Interviewer: What chemical problem does this site pose?

Designer: The target, a winged helix-turn-helix domain-containing protein from Bacteroidota, presents helices on which charged side chains lie beside exposed valines and leucines. A binder has to cover the greasy surface while giving the charged groups hydrogen bonds to replace those they make with water. The structures and binding outcomes discussed here all come from computer prediction, and none is measured.

Interviewer: The target sequence is: MREFIARVRVIFRRNEEKARYSSPQSAQIIIAGLEIDVDKRKVMLRGERIELSPREFELIVLLASNPCRSYSRKQLLSLVWGYDFEGYEHTVNTRINRLRGKIETDVSSPTFILTTWGIGYRFNEEL

The starting nanobody is: QVQLVESGGGLVQPGGSLRLSCAASGSGFIPYTMGWYRQAPGEQRESVASMAVGGSTNYADSVKGRFTISRDNAKNTVALQMNSLKPEDTAVYYCHALVLRPGDPPDYWGQGTQVTVSS

Structure prediction before any mutation:
């Protein structure tokens, strides 16, 4: 029960801050030391600038915008790459691995981007 | 919620150019992907070009090298520069926005703007 309430508070605080300061010129996602500035395509992690490729940036924006949702590899391929390709799902795994390498302290124990076994990937809703 | 307003369509001769523009208005969020679809009479709607928030683009093979999509995240606008237009490009062009917020509909569409390429 405390974990559910903490999840709701994090999501609600993030959305309220963006709504309060949101204008067409500024949209930000701030979670657990990760700061994503969508307008400027800029990512900061605990004060340090993280350089992401366009696809890595698009992945983290998608995932962090809806941390309660798990995305299948096919869904990620369609949403991020804009393709309805069969058999290209390994591209998603490679990009997730690269993104984890840039933002996770320990890639074997990720805390931001989690695997939902049998389904795909999600952003950690309990940060 | 989100409203999409297209402009820039019209009649042009083969080989000519047009620039389509689309503005997303509404709540203060940025659509994940913005882009353009087109539909010619008697045909299914097809994707023409899209750009995601990170700047990644996708183009239909039939328009690569001739069309260029651009996007301003801060202004919530997307534009399509269409060069070397052919009669086969004649269609209604629709602005499209993919919105990935909890509780929102996933897709928003403009009303469309006619592009006619004819001598």
């Amino acid at each position: 029960m405390r974990e559910f309430i903490a999840r709701v508070r994090v999501i609600f605080r993030r959305n309220e801050e963006k709504a309060r300061y949101s204008s067409p010129q500024s949209a930000q996602i701030i979670i657990a030391g990760l700061e994503i500035d969508v307008d400027k395509r800029k990512v900061m992690l605990r004060g340090e600038r993280i350089e992401l490729s366009p696809r890595e940036f698009e992945l983290i924006v998608l995932l962090a915008s809806n941390p309660c949702r798990s995305y299948s590899r096919k869904q990620l391929l369609s949403l991020v790459w804009g393709y309805d390709f069969e058999g290209y799902e390994h591209t998603v795994n490679t990009r997730i691995n690269r993104l984890r390498g840039k933002i996770e302290t320990d890639v074997s124990s990720p805390t931001f981007i989690l695997t939902t076994w049998g389904i795909g990937y999600r952003f950690n809703e309990e940060l | 919620q989100v409203q999409l307003v297209e402009s820039g369509g019209g009649l042009v001769q083969p080989g000519g150019s047009l620039r389509l523009s689309c503005a997303a208005s509404g709540s203060g969020f940025i659509p994940y992907t913005m882009g353009w679809y087109r539909q010619a009479p008697g045909e299914q709607r097809e994707s023409v070009a899209s750009m995601a928030v990170g700047g990644s683009t996708n183009y239909a093979d039939s328009v690569k090298g001739r069309f260029t999509i651009s996007r301003d995240n801060a202004k919530n606008t997307v534009a399509l520069q269409m060069n070397s237009l052919k009669p086969e490009d004649t269609a209604v062009y629709y602005c499209h926005a993919l919105v990935l917020r909890p509780g929102d509909p996933p897709d928003y569409w403009g009303q469309g703007t006619q592009v006619t390429v004819s001598s």

How do they meet?

Designer: Numbering runs sequentially along each chain, without an antibody scheme. Of the binder's three loops, CDR1 sets Ile30 against target Ala27 and Val38, and Tyr32 against the helices. CDR2 gathers around target Glu58, and CDR3 rests Leu100 on target Leu62. This design is our first template, meaning the best so far, against which a substitution is judged.

Interviewer: The first round changes Tyr32 to Arg in CDR1. What happens?

Designer: Predicted affinity is lower. The tyrosine hydrogen-bonds to the backbone of target Glu58 and lies against that residue, Val61, Leu62 and Val80. The arginine variant cannot be placed reliably, so its contacts are unknown, but a charged group probably suits this largely nonpolar patch poorly.

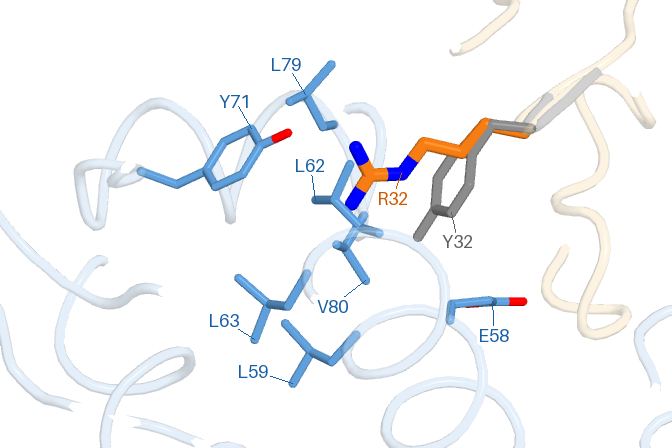
Tyr32 to Arg, with the old side chain gray, the new one orange, and target residues including Glu58, Leu62 and Val80 blue. Here and below, any dashes link polar atoms that lie close in one sampled model; the text counts only contacts that most of the models share.

Interviewer: What about Gly54 to Ser in CDR2?

Designer: That is expected to reduce affinity. The glycine backbone hydrogen-bonds to target Glu58, and with serine no dependable pose emerges. Glycine permits backbone angles that other residues resist, so even a small side chain may strain this turn.

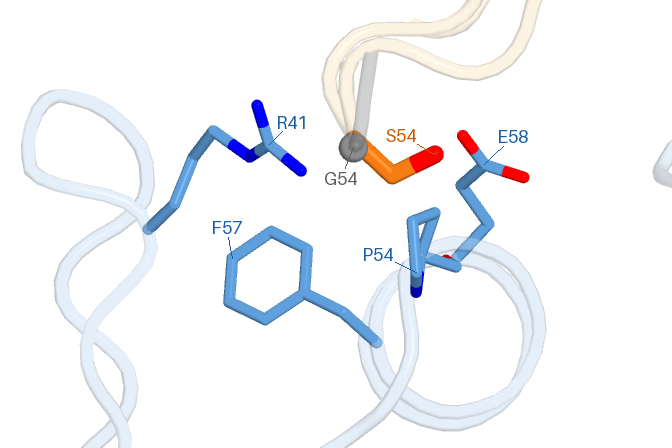
Gly54 to Ser, with target Arg41, Pro54, Phe57 and Glu58.

Interviewer: And Ala52 to Asp, in the same loop?

Designer: It is a poorer predicted binder. Alanine nestles against target Glu58, so aspartate would bring one negative charge close to another. Repulsion is a reasonable inference, though the variant's placement is too uncertain to show it.

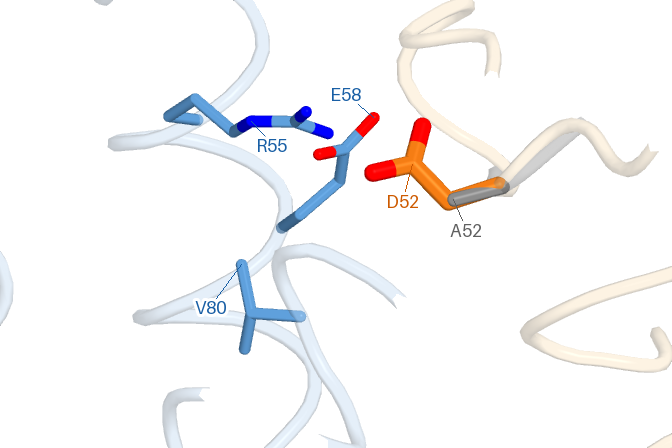
Ala52 to Asp, with target Arg55, Glu58 and Val80.

Interviewer: How does Pro102 to Arg in CDR3 fare?

Designer: Predicted binding is weaker. Proline only grazes target Asn66, and the variant has no trustworthy pose. So faint a contact explains little, but proline's rigid ring may help shape the loop.

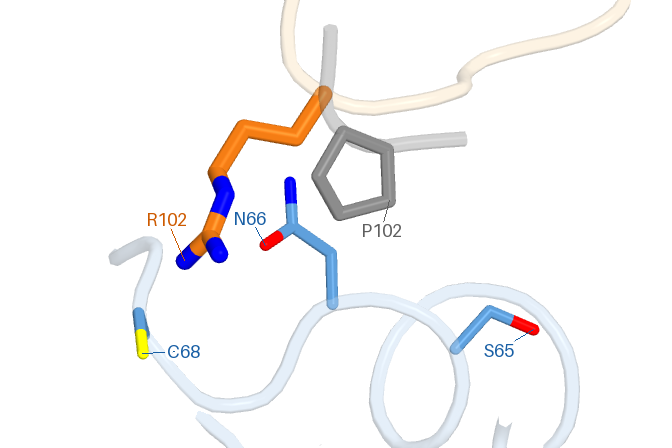
Pro102 to Arg, with target Ser65, Asn66 and Cys68.

Interviewer: What does Leu98 to Gly, also in CDR3, do?

Designer: It is predicted to diminish binding, so the starting design remains the template. Leucine just brushes target Leu79, and the glycine variant finds no convincing position. Removing the side chain may leave the loop less supported and more flexible.

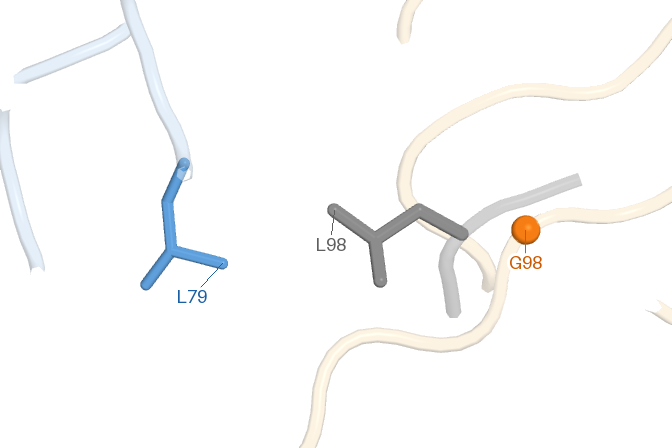
Leu98 to Gly, with target Leu79.

Interviewer: And Arg101 to Phe in that loop?

Designer: Predicted affinity is much higher, and this becomes the template. Arginine has no consistent target contact, while phenylalanine only skims target Asn66. The pose shifts, with the backbone of binder Gly103 gaining a hydrogen bond to target Arg69 and binder Val53 leaving target Val61. Phenylalanine's own contact doesn't explain the gain, which may come from how the loop settles.

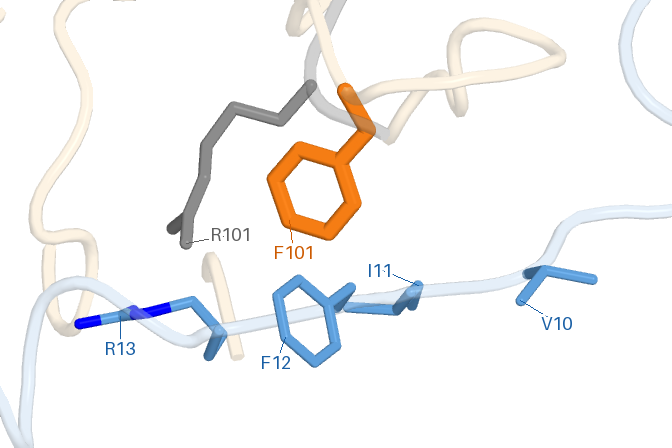
Arg101 to Phe, with target Val10, Ile11, Phe12 and Arg13.

Interviewer: With Phe101 in place, what comes of Pro105 to Ile in CDR3?

Designer: It is expected to enhance affinity greatly, so the template now carries both substitutions. Proline scarcely reaches target Leu79, whereas isoleucine presses against both Leu79 and Tyr71. Its branched hydrocarbon plausibly fits that nonpolar surface better. The pose moves again: binder Val53 regains target Val61, binder Leu100 adds target Val61 and Ser65, and the hydrogen bond to target Arg69 disappears. The benefit may therefore extend beyond the new side chain.

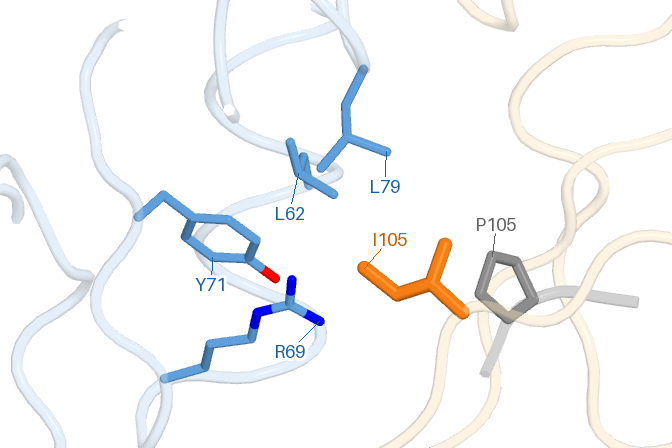
Pro105 to Ile, with target Leu62, Arg69, Tyr71 and Leu79.

Interviewer: The next round takes Gly54 to Asp in CDR2. What is the result?

Designer: Predicted binding is far weaker. The backbone hydrogen bond to target Glu58 is lost, aspartate finds no stable partner, and the binder sits differently. Charge repulsion could contribute, but neutral serine is also unfavorable here, which points to a need for glycine itself.

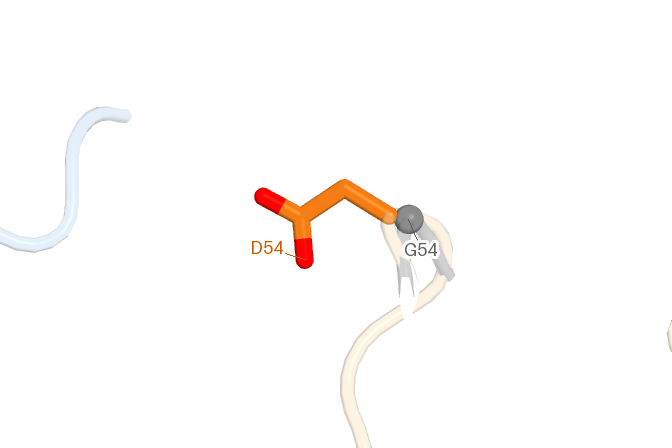
Gly54 to Asp, with no target residue near enough to be drawn.

Interviewer: And Gly54 to Glu?

Designer: That too is a much poorer predicted binder. It adopts another pose, in which glutamate lightly touches target Tyr83 and this position no longer bonds to target Glu58. Holding the charge farther from the backbone apparently solves nothing.

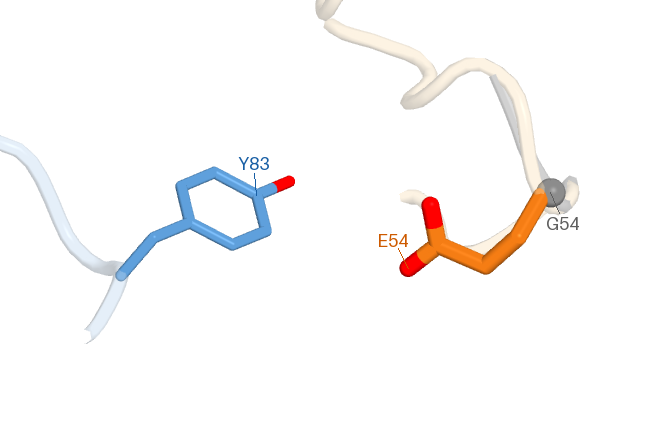
Gly54 to Glu, with target Tyr83.

Interviewer: What about Ser56 to Val, also in CDR2?

Designer: It is predicted to diminish binding sharply. Serine hydrogen-bonds to target Arg55 and Glu58, leans on that arginine, and bonds to the glutamate through its backbone as well. Valine keeps no lasting contact, the pose shifts, and binder Ile105 parts from target Tyr71. A small hydroxyl seems well suited to these two charges, while valine's side chain can hydrogen-bond to neither.

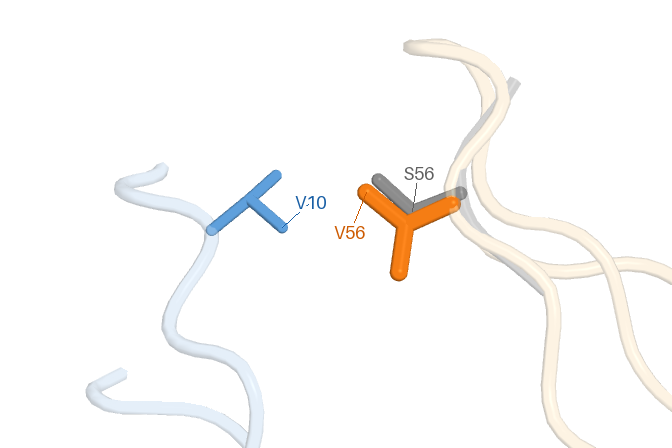
Ser56 to Val, with target Val10.

Interviewer: How does Tyr32 to Leu in CDR1 turn out?

Designer: Predicted affinity is essentially unchanged, and the template keeps tyrosine. Leucine gives up the hydrogen bond to the target's Glu58 backbone and the packing against Glu58, Val61 and Leu62, settling against target Leu79 instead. One nonpolar contact may compensate for the others. Together with the arginine result on the earlier template, this suggests that hydrophobic character matters more here than the hydroxyl.

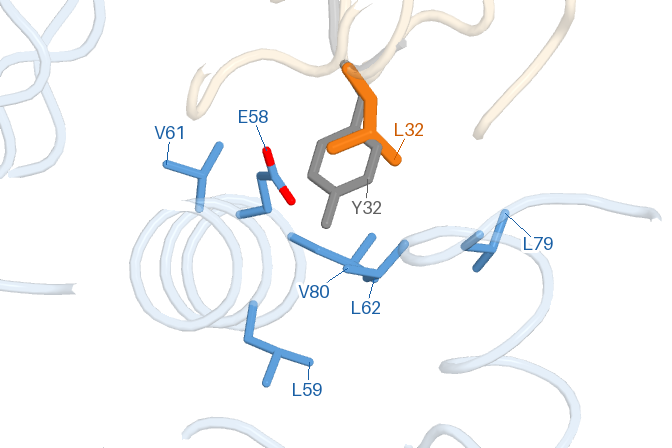
Tyr32 to Leu, with target Glu58, Val61, Leu62 and Leu79.

Interviewer: And Gly28 to Thr in that loop?

Designer: Predicted affinity is far lower. Glycine has a glancing contact with target Phe12, and threonine an equally faint one with target Arg14. The binder shifts, and its Val53 loses target Val61. That same loss accompanies the favorable Phe101 substitution, so it is hardly a full explanation. A branched side chain may distort CDR1.

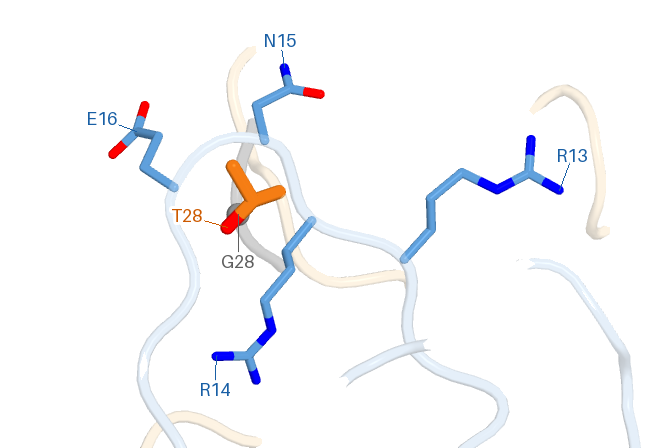
Gly28 to Thr, with target Arg13, Arg14, Asn15 and Glu16.

Interviewer: What happens with Gly54 to Trp in CDR2?

Designer: It is expected to reduce affinity severely. In a different pose, tryptophan lies against target Met1, Val38, Glu58 and Val61, but the backbone hydrogen bond to that glutamate is gone. Small polar, acidic and aromatic replacements all fare worse than glycine, so the likely common cause is a turn that accommodates side chains poorly.

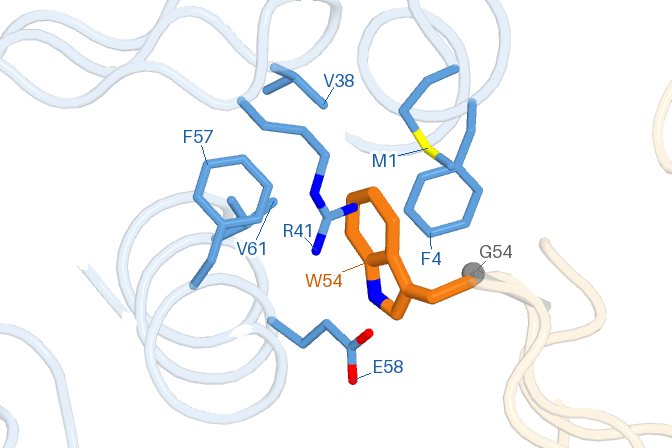
Gly54 to Trp, with target Met1, Val38, Glu58 and Val61.

Interviewer: What about Phe29 to Trp in CDR1?

Designer: Predicted binding is about the same, and phenylalanine stays. Either ring only brushes target Phe12, so the larger one seems to find nothing more to cover.

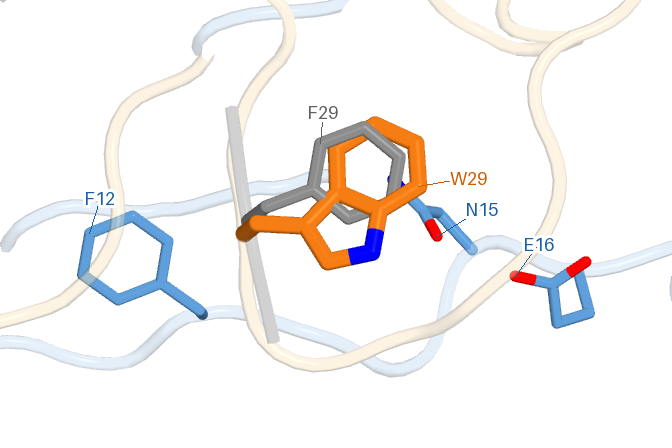
Phe29 to Trp, with target Phe12, Asn15 and Glu16.

Interviewer: And Gly28 to Leu, in the same loop?

Designer: This is a far poorer predicted binder. Glycine's contact with target Phe12 is marginal, and the leucine variant cannot be positioned with any assurance. Since both threonine and leucine are costly, the loop may depend on glycine's smallness or backbone freedom.

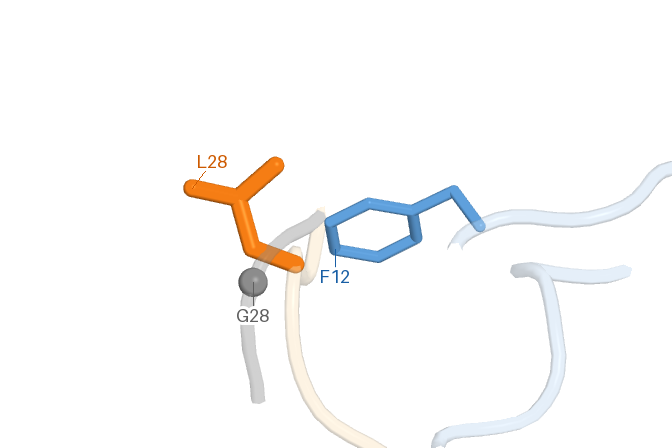
Gly28 to Leu, with target Phe12.

Interviewer: Which design comes out best overall?

Designer: The template carrying Arg101 to Phe and Pro105 to Ile. Its predicted binding is much stronger than the starting design's, and its interface is modelled with confidence. Its sequence is: QVQLVESGGGLVQPGGSLRLSCAASGSGFIPYTMGWYRQAPGEQRESVASMAVGGSTNYADSVKGRFTISRDNAKNTVALQMNSLKPEDTAVYYCHALVLFPGDIPDYWGQGTQVTVSS

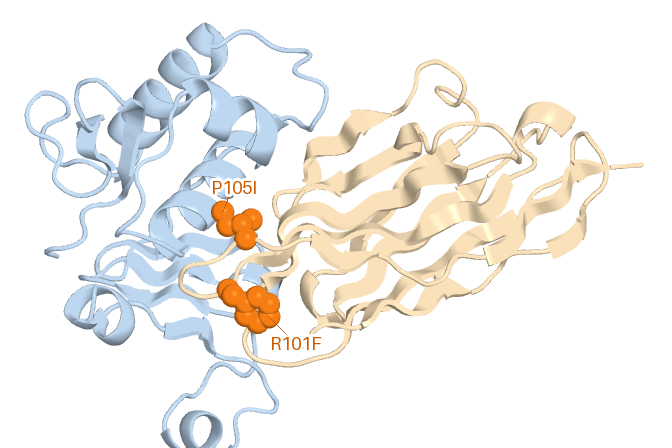
The whole final complex, with the target pale blue, the binder pale orange, and the side chains of binder Phe101 and Ile105 as orange spheres.

Interviewer: So what does this target want from a binder?

Designer: The predictions favor a compact polar loop beside a spread of hydrophobic contacts. In CDR2, the backbones of Gly54, Gly55 and Ser56 hydrogen-bond to target Glu58, with little Ala52 alongside and the serine hydroxyl also engaging target Arg55. Framework residues Asn58, Asn73 and Ala74 add hydrogen bonds to target Trp81, Val38 and Arg13 respectively, though no round tests them.

Binder Ile30, Val53 and Leu100, also untested, cover nonpolar surface together with position 32, where tyrosine or leucine serves. In CDR3, the predictions favor isoleucine at 105, against target Tyr71 and Leu79, and phenylalanine over arginine at 101, perhaps for an indirect effect on the pose.

They argue against an acid at binder position 52, arginine at 32, valine in place of the serine at 56, and side chains at 28 or 54. They also favor keeping binder Leu98 and Pro102, which, like Gly28, hardly meet the target yet cost predicted affinity when replaced.